Editing a nanobody against a Janibacter GIY-YIG protein

The target is a GIY-YIG domain-containing protein from Janibacter, and the sequence used may cover just one domain. The binder is a nanobody with binding loops CDR1, CDR2 and CDR3, numbered sequentially rather than by an antibody scheme.

Target sequence: MLRVQEFWVYAIEFDADWIAAKGRGTVYVGYTARTPEQRLETHRAGGRTAAAIFKVGRRRRATNLQLRMDLAVSEPNHAGPWVIEKEAMKHERKLANRLKARGYFVEVGLGKPFGATAPKPKRQRADPASSEAPKRTPRSRGTEKGMQAES

Starting nanobody: QVQLVESGGGLVQAGGSLRLSCAASGRGASSLPMGWFRQAPGKEREIVGAISSNGDSTYYADSVRGRVTISRDYAQNTVYLQMNSLKPEDTAVYYCAAGWIFRPGYVVRPRYYNYWGQGTQVTVSS

This is the structural model for those sequences.
């Protein structure tokens, strides 16, 4: 029987002592083709596939990561599961915007869709510094297992 | 992170009533969709009923329709399963569970529940 790929949108609350105006808290919003718990452990480990703010050795490394799926499932539910990667990416953005509106400081994963066509010029024009991730945004394209699209 | 503890199980005569409680702890536990499942000896774990995160929607399996009610107490972070008109075939271990989705087709499937209690035994005698 064919397996249907599922994607989950998640939120992680973290500590970042360099962020002065935290509001209701500091949260990271991402999506994953695995489980939110597995993605959390990847971020906690801080290796090469973790989001940049969680990587070991960074000068400004966030710590004390806690999964906050309660923030993702509140109405409307953005957590999923989603069976289309672009839908998960859309809900990732919606969740991030909702949490900003509710007073959180929000960091967002900006993973590229796996197997997507080359980025359109407007995405690169919107970042004139020539970098797709000038702010060290996470690069959570899940190629380490050959099937992970996540942020 | 989220922890669930059931209570209220025991021995009851057929026709009787019993209320199970599920105390939830952990940050955000009160905002999760919740379900009650049961497992009789030799059988697969099956849905009894479920309740949405805000309490506005419920689901009940046909086998218990009209005999059970699920409710939430947000102040005590507790979900209840009120069971009435109990029958010997209701004998099972009852589990509460919390997940991330309350949607048709998903609420009945154990795989979409991420946190589980240890279970409480309900025994209905004739």
């Amino acid at each position: 029987m064919l397996r249907v790929q599922e994607f989950w949108v998640y939120a992680i609350e973290f500590d970042a002592d360099w962020i002065a105006a935290k509001g209701r808290g500091t949260v990271y919003v991402g999506y994953t083709a695995r489980t939110p718990e597995q993605r959390l452990e990847t971020h906690r480990a801080g290796g090469r596939t973790a989001a940049a703010i969680f990587k070991v050795g960074r000068r400004r490394r966030a710590t004390n990561l806690q999964l906050r799926m309660d923030l993702a499932v509140s109405e409307p539910n953005h957590a999923g599961p989603w069976v289309i990667e672009k839908e998960a990416m859309k809900h990732e953005r919606k969740l991030a915007n909702r949490l900003k509106a509710r007073g959180y400081f929000v960091e967002v994963g900006l993973g590229k869709p796996f197997g997507a066509t080359a980025p359109k010029p407007k995405r690169q024009r919107a970042d004139p510094a020539s970098s797709e991730a000038p702010k060290r945004t996470p690069r959570s394209r899940g190629t380490e297992k050959g099937m992970q699209a996540e942020s | 992170q989220v922890q669930l503890v059931e209570s209220g199980g025991g021995l009851v005569q057929a026709g009787g009533s019993l209320r199970l409680s599920c105390a939830a702890s952990g940050r955000g536990a009160s905002s999760l969709p919740m379900g009650w499942f049961r497992q009789a000896p030799g059988k697969e774990r099956e849905i009894v009923g479920a309740i949405s995160s805000n309490g506005d929607s419920t689901y009940y399996a046909d086998s218990v329709r009209g005999r059970v009610t699920i409710s939430r107490d947000y102040a005590q972070n507790t979900v209840y399963l009120q069971m009435n008109s109990l029958k010997p075939e209701d004998t099972a271990v009852y589990y509460c569970a919390a997940g991330w989705i309350f949607r048709p087709g998903y609420v009945v499937r154990p795989r979409y529940y991420n946190y589980w209690g240890q279970g409480t035994q309900v025994t209905v005698s004739s």

The site on the target includes helical residues such as P36, E37, M69, D70 and V73, strand residues W8 and E13, and loop residues such as R3, E6, R68, N77 and P81. Every structure and binding outcome here is a prediction, with no laboratory measurement behind it.

All edits are in the nanobody. Each candidate is built on and compared with the current lead, the best design so far, which at first is the starting nanobody.

Is Y112T, in CDR3, likely to make the binder stickier toward the target?

Result: No, likely far less sticky. The tyrosine hydrogen-bonds to target E6 and rests against target E6 and W8, whereas threonine makes no lasting contact. The binder shifts, and its neighboring R111 loses a salt bridge to target E6. Threonine is probably too short to replace the ring and its hydroxyl.

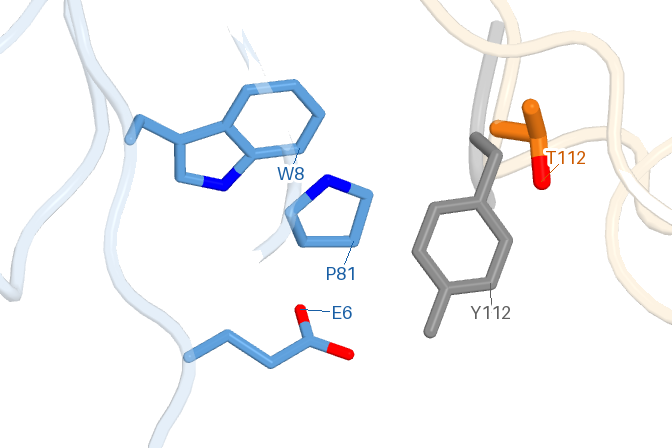
Y112T near target E6, W8 and P81, with the old side chain gray, the new one orange and target residues blue. Only one of the repeated predictions is pictured each time, with dashes for its possible hydrogen bonds; some don't hold up in repeat predictions, and the text doesn't count them.

If we swap in L32V and Y112F, does the modelled binder hold onto the target any differently?

Result: Yes, it is predicted to lose much of its hold. No reliable bound arrangement emerges. Valine shortens the CDR1 side chain lying against target D70, and phenylalanine lacks the hydroxyl that bonds to target E6. Either change could be responsible.

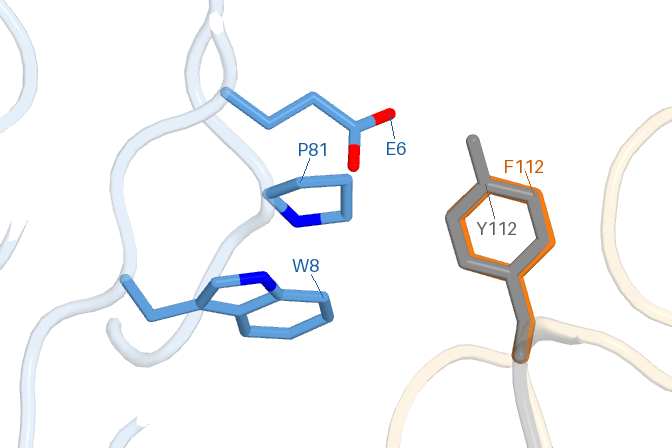
Y112F, overlaid on the earlier design's pose, with target E6, W8 and P81.

Would a candidate with A29S and D56R be expected to bind better or worse than the current lead?

Result: Better, by prediction. Neither position 29 in CDR1 nor 56 in CDR2 touches the target steadily, before or after. The only new feature is that binder R111 sits near the like-charged target R3, so the contacts do not explain the gain. Both edits are carried forward.

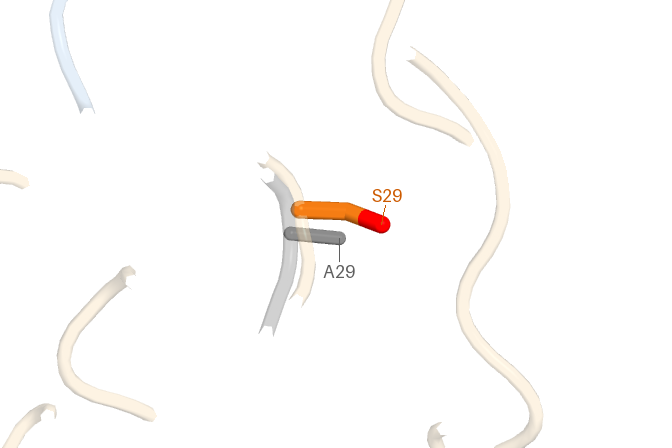
A29S, with no target residue near enough to be drawn.

Is the CDR3 pair R111L and Y112L a predicted gain, loss or neutral for binding?

Result: A large predicted loss. The candidate cannot be placed on the target with confidence. Leucines can supply neither the arginine's salt bridge nor the tyrosine's hydrogen bond to target E6, which plausibly outweighs any relief from repulsion by target R3.

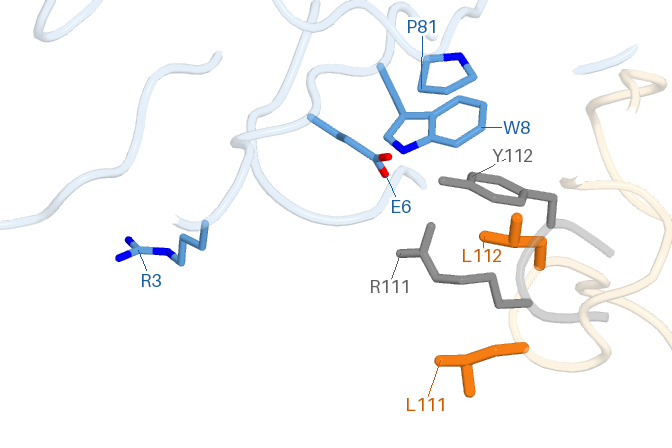
R111L and Y112L with target R3, E6, W8 and P81.

Which is predicted to bind more tightly, a candidate with P33D and R111Q or the current lead?

Result: The current lead, by a wide margin. The candidate's placement is uncertain. Aspartate puts a charge where the CDR1 proline grazes the nonpolar target V73, while glutamine removes the charge that pairs with target E6. Both look unfavorable, but their effects cannot be separated.

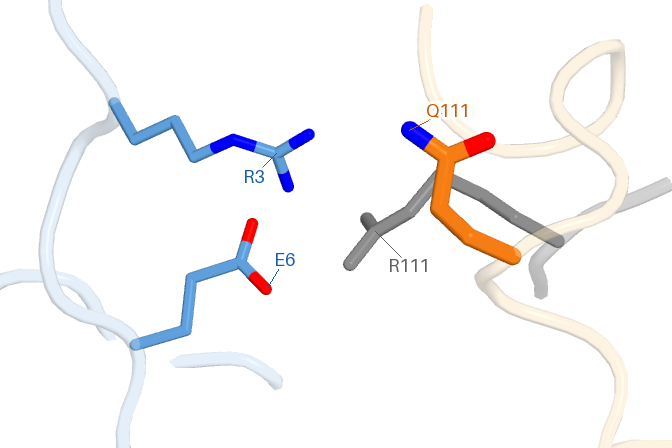
R111Q with target R3 and E6.

True or false: G28V with Y106R changes predicted binding very little.

Result: False; predicted binding deteriorates sharply. No dependable pose is found. The CDR1 glycine just brushes target D70 and may leave little room for valine. In CDR3, arginine replaces an aromatic ring lying against target P81, a pairing that generally suits proline. Either edit may contribute.

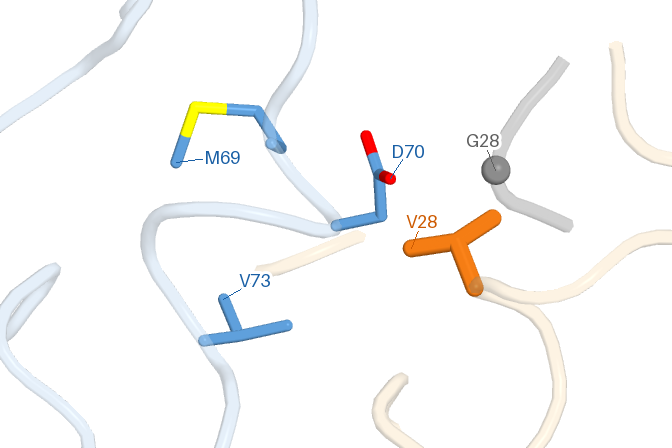
G28V with target M69, D70 and V73.

Is R27Q, in CDR1, likely to make the binder stickier?

Result: No, likely less sticky. Arginine forms a salt bridge with target E13 and lies against target R68, despite their like charges. Glutamine keeps the R68 contact but loses the bridge, suggesting that the attraction is worth more than the repulsion costs.

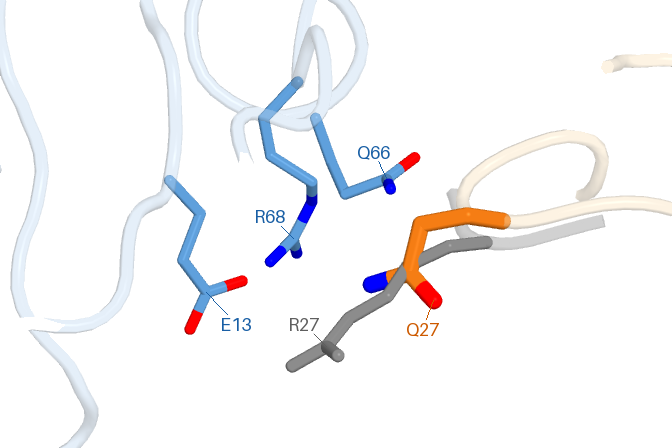
R27Q with target E13, Q66 and R68.

If we swap in L32I and S53D, does the modelled hold change?

Result: Yes, it is predicted to hold on better. Isoleucine sits against target D70 as leucine did, and in CDR2 aspartate settles onto target V73, which serine only skimmed. Elsewhere, binder R27 gains contact with target Q66, binder P33 with target V73, and binder N114 with target E37, while binder W100 leaves target P36 and L67. This wider resettling may explain the gain, though neither edit can take the credit alone. Both join the current lead.

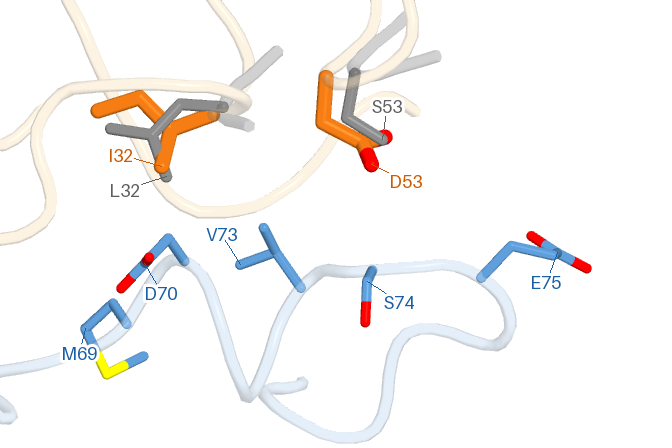
L32I and S53D with target M69, D70, V73, S74 and E75.

Would a candidate with D53W and R111S be expected to bind better or worse than the current lead?

Result: Much worse, by prediction. Tryptophan lies on target S74 and E75 instead of V73, and serine has no stable contact where arginine bridged to target E6. The lost bridge is a plausible cause, but the bulky ring may also matter.

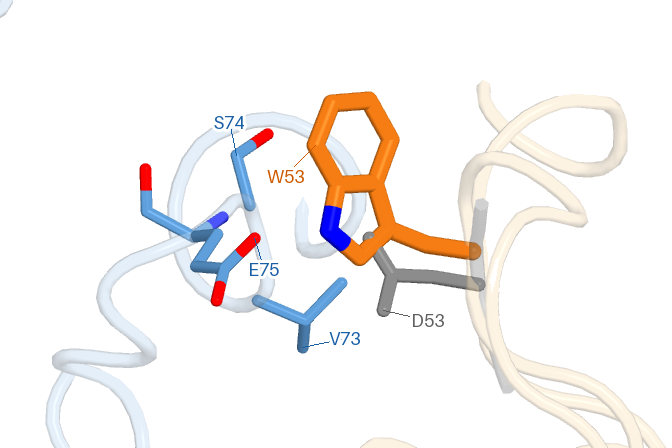
D53W with target V73, S74 and E75.

Label G28A as a predicted gain, loss or neutral.

Result: A large predicted loss. Glycine lightly touches target L67, R68 and D70, while alanine presses on D70. Meanwhile binder I32 comes off target D70, binder P33 off target V73, and binder W100 off target W8. Even a methyl group seems to disturb the fit, through crowding or by restricting the backbone, consistent with the candidate containing G28V.

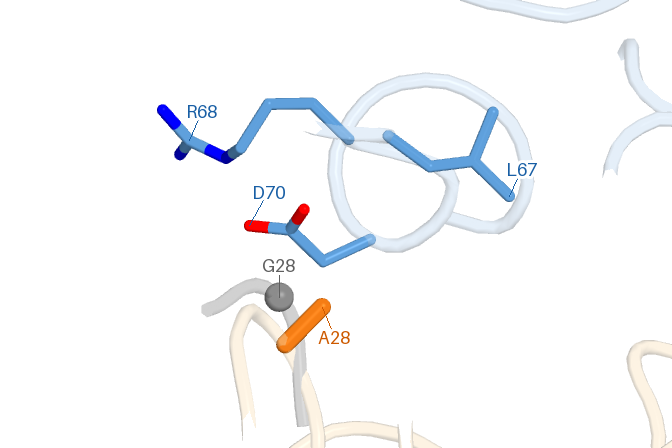
G28A with target L67, R68 and D70.

Compare a candidate carrying I32L and P33L with the current lead: which has the tighter predicted binding?

Result: The current lead, by far. The edits alter the residues resting on target D70 and V73, and no trustworthy pose results. Earlier leads tolerate leucine at 32, so suspicion falls on losing the proline, which may stiffen CDR1, but P33L is not tested alone.

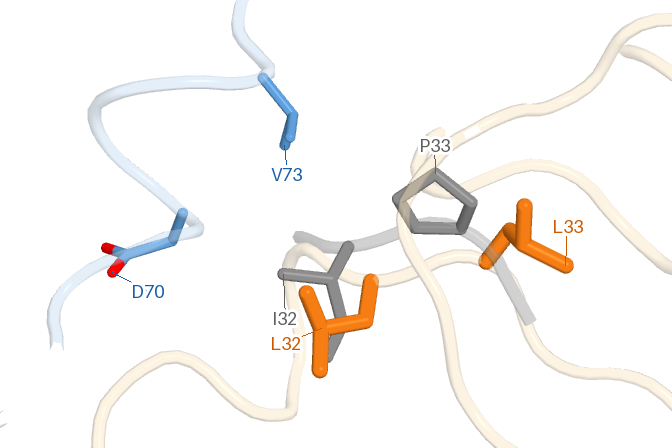
I32L and P33L with target D70 and V73.

True or false: R27E leaves predicted binding nearly unchanged.

Result: False; predicted binding falls steeply. The arginine bridges to target E13 and lies along target Q66 and R68, whereas the glutamate candidate has no convincing placement. Glutamate might attract target R68, but it probably turns the pairing with E13 into repulsion.

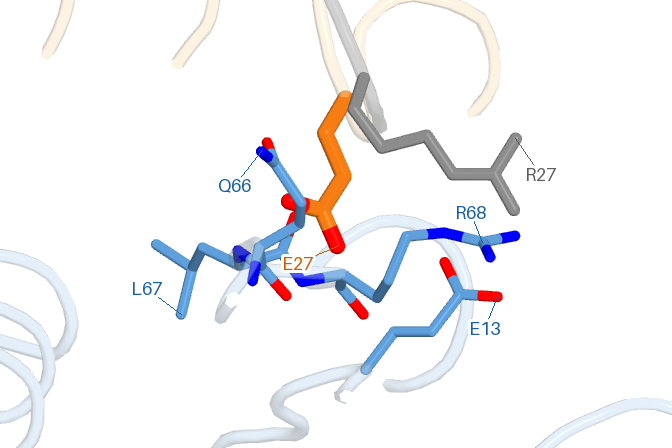
R27E, overlaid on the earlier design's pose, with target E13, Q66, L67 and R68.

Is R27N likely to make the binder stickier?

Result: No, likely much less sticky. Asparagine trades the salt bridge to target E13 for a hydrogen bond to the backbone of target L67, and binder Q1 gains one to target E41. However, binder I32, P33 and W100 lose contact with target D70, V73 and W8, respectively. The new bonds apparently cannot replace the arginine's reach and charge.

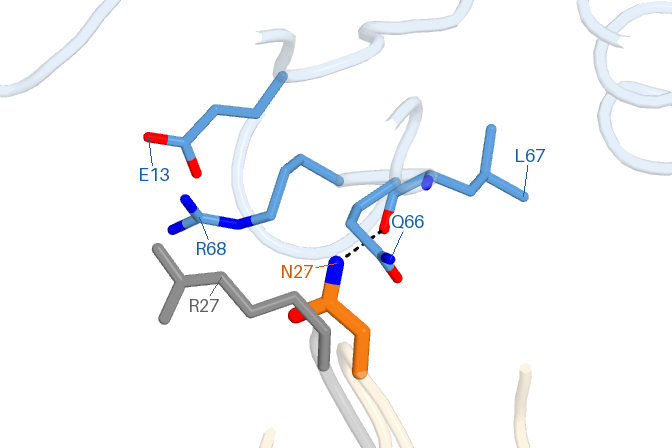
R27N with target E13, Q66, L67 and R68.

If we swap in W100H, in CDR3, does the modelled binder hold on any differently?

Result: Yes, its predicted hold weakens greatly. Tryptophan nestles among target W8, M69 and V73, hydrogen-bonds to target E37, and bonds through its backbone to target N77. With histidine, the pose becomes unreliable. Its small, polar ring probably fills this largely hydrophobic patch poorly.

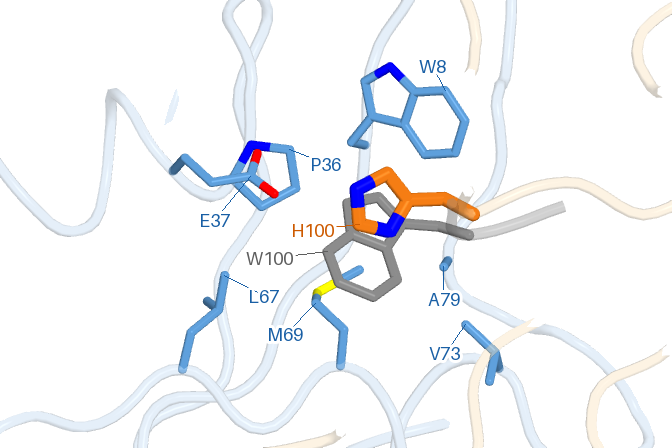
W100H, overlaid on the earlier design's pose, with target residues including W8, E37, M69 and V73.

Would a candidate with R27H and Y115R be expected to bind better or worse than the current lead?

Result: Far worse, by prediction. Histidine keeps contact with target R68 but not E13 or Q66. In CDR3, the tyrosine lies against target E37 and hydrogen-bonds to it, while arginine hardly reaches it despite the opposite charge. Contacts are lost at both positions, so the blame cannot be assigned.

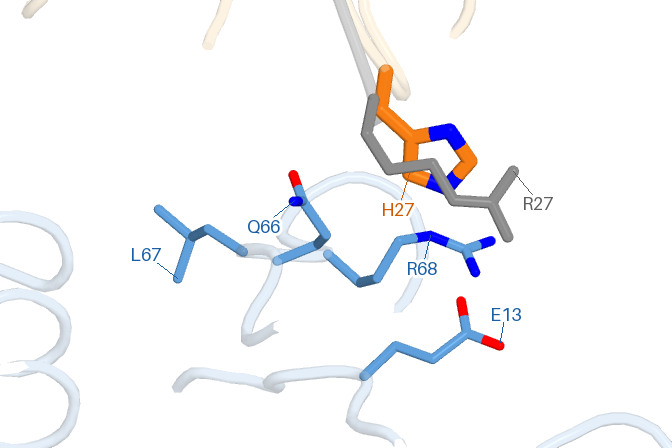
R27H with target E13, Q66, L67 and R68.

Does I32M count as a predicted gain, loss or neutral?

Result: A large predicted loss. Isoleucine rests on target D70, but methionine finds no steady partner. Binder R27 also loses target Q66, binder P33 loses target V73, and binder W100 loses its backbone bond to target N77. A branched side chain such as isoleucine or leucine may brace the loop better than flexible methionine.

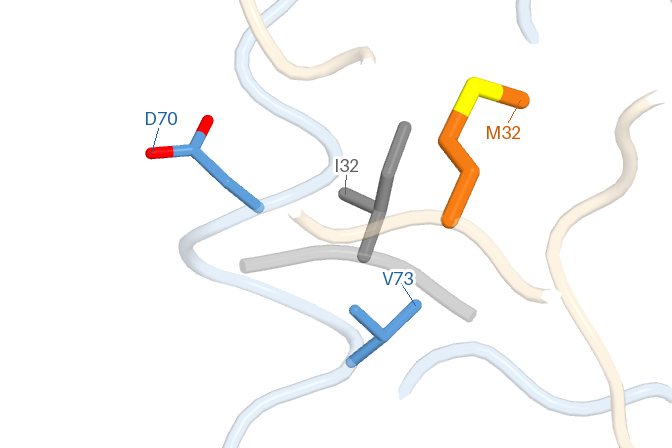
I32M with target D70 and V73.

Which is predicted to bind more tightly, the N114D candidate or the current lead?

Result: The current lead, by a large margin. The CDR3 asparagine touches target E37 and hydrogen-bonds to it, while the aspartate candidate cannot be positioned reliably. Aspartate has a similar shape, but it lacks the amide hydrogen-bond donor and likely repels the glutamate.

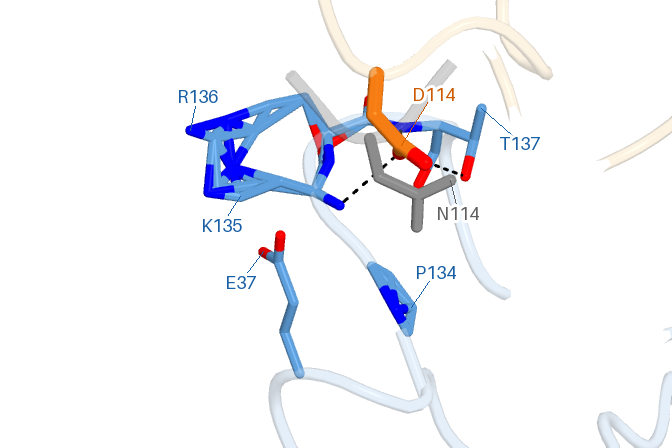
N114D with target E37, P134, K135, R136 and T137.

True or false: W100Y makes very little difference to predicted binding.

Result: False; predicted binding improves. Tyrosine keeps the tryptophan's contacts with target W8, M69 and V73, along with the hydrogen bond to E37 and the backbone bond to N77. It also fits against target P36 and E37. Its ring and hydroxyl seem to combine nonpolar coverage with hydrogen bonding in a way histidine does not. The edit is kept.

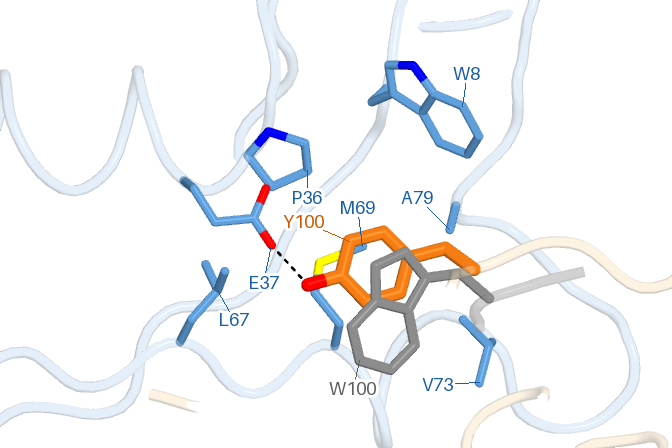
W100Y with target residues including W8, P36, E37, M69 and V73.

This candidate is the best design overall. It carries A29S, L32I, S53D, D56R and W100Y, has a confidently modelled interface, and is predicted to bind far better than the starting nanobody.

Final nanobody: QVQLVESGGGLVQAGGSLRLSCAASGRGSSSIPMGWFRQAPGKEREIVGAISDNGRSTYYADSVRGRVTISRDYAQNTVYLQMNSLKPEDTAVYYCAAGYIFRPGYVVRPRYYNYWGQGTQVTVSS

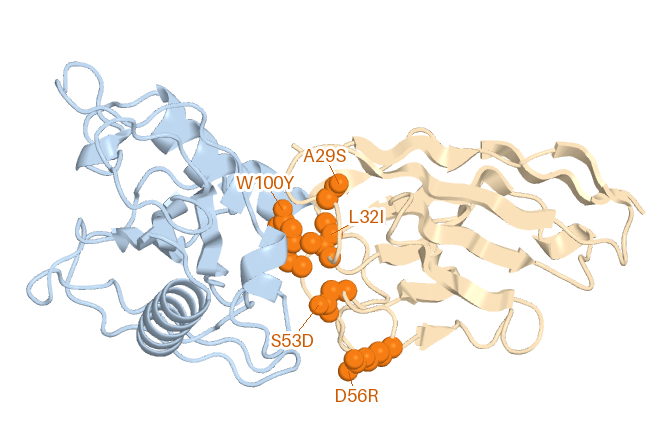
The whole final complex, with the target pale blue, the binder pale orange and side chains that differ from the start as orange spheres.

In CDR3, the predictions favor a large aromatic residue at 100, tyrosine over tryptophan, to cover target W8, M69 and V73 and bond to target E37. They favor tyrosine at 112 against target E6 and W8, and a neutral hydrogen-bond donor, asparagine, at 114 beside target E37. Binder R111, Y106 and Y115, which meet target E6, P81 and E37 respectively, also look worth keeping, although each is edited only in combination.

In CDR1, the predictions favor arginine at 27 to reach target E13, glycine at 28, and branched isoleucine at 32 against target D70. Proline at 33 and the CDR2 aspartate at 53 both rest on target V73, but their support comes only from paired edits, as does that for binder S29 and R56.

The predictions argue against negative charge facing target E13 or E37, added bulk at 28, methionine at 32, and small replacements for the rings at 100 and 112. They also caution against trading the salt bridge at 27 for a new local contact, which can come with a poorer fit elsewhere.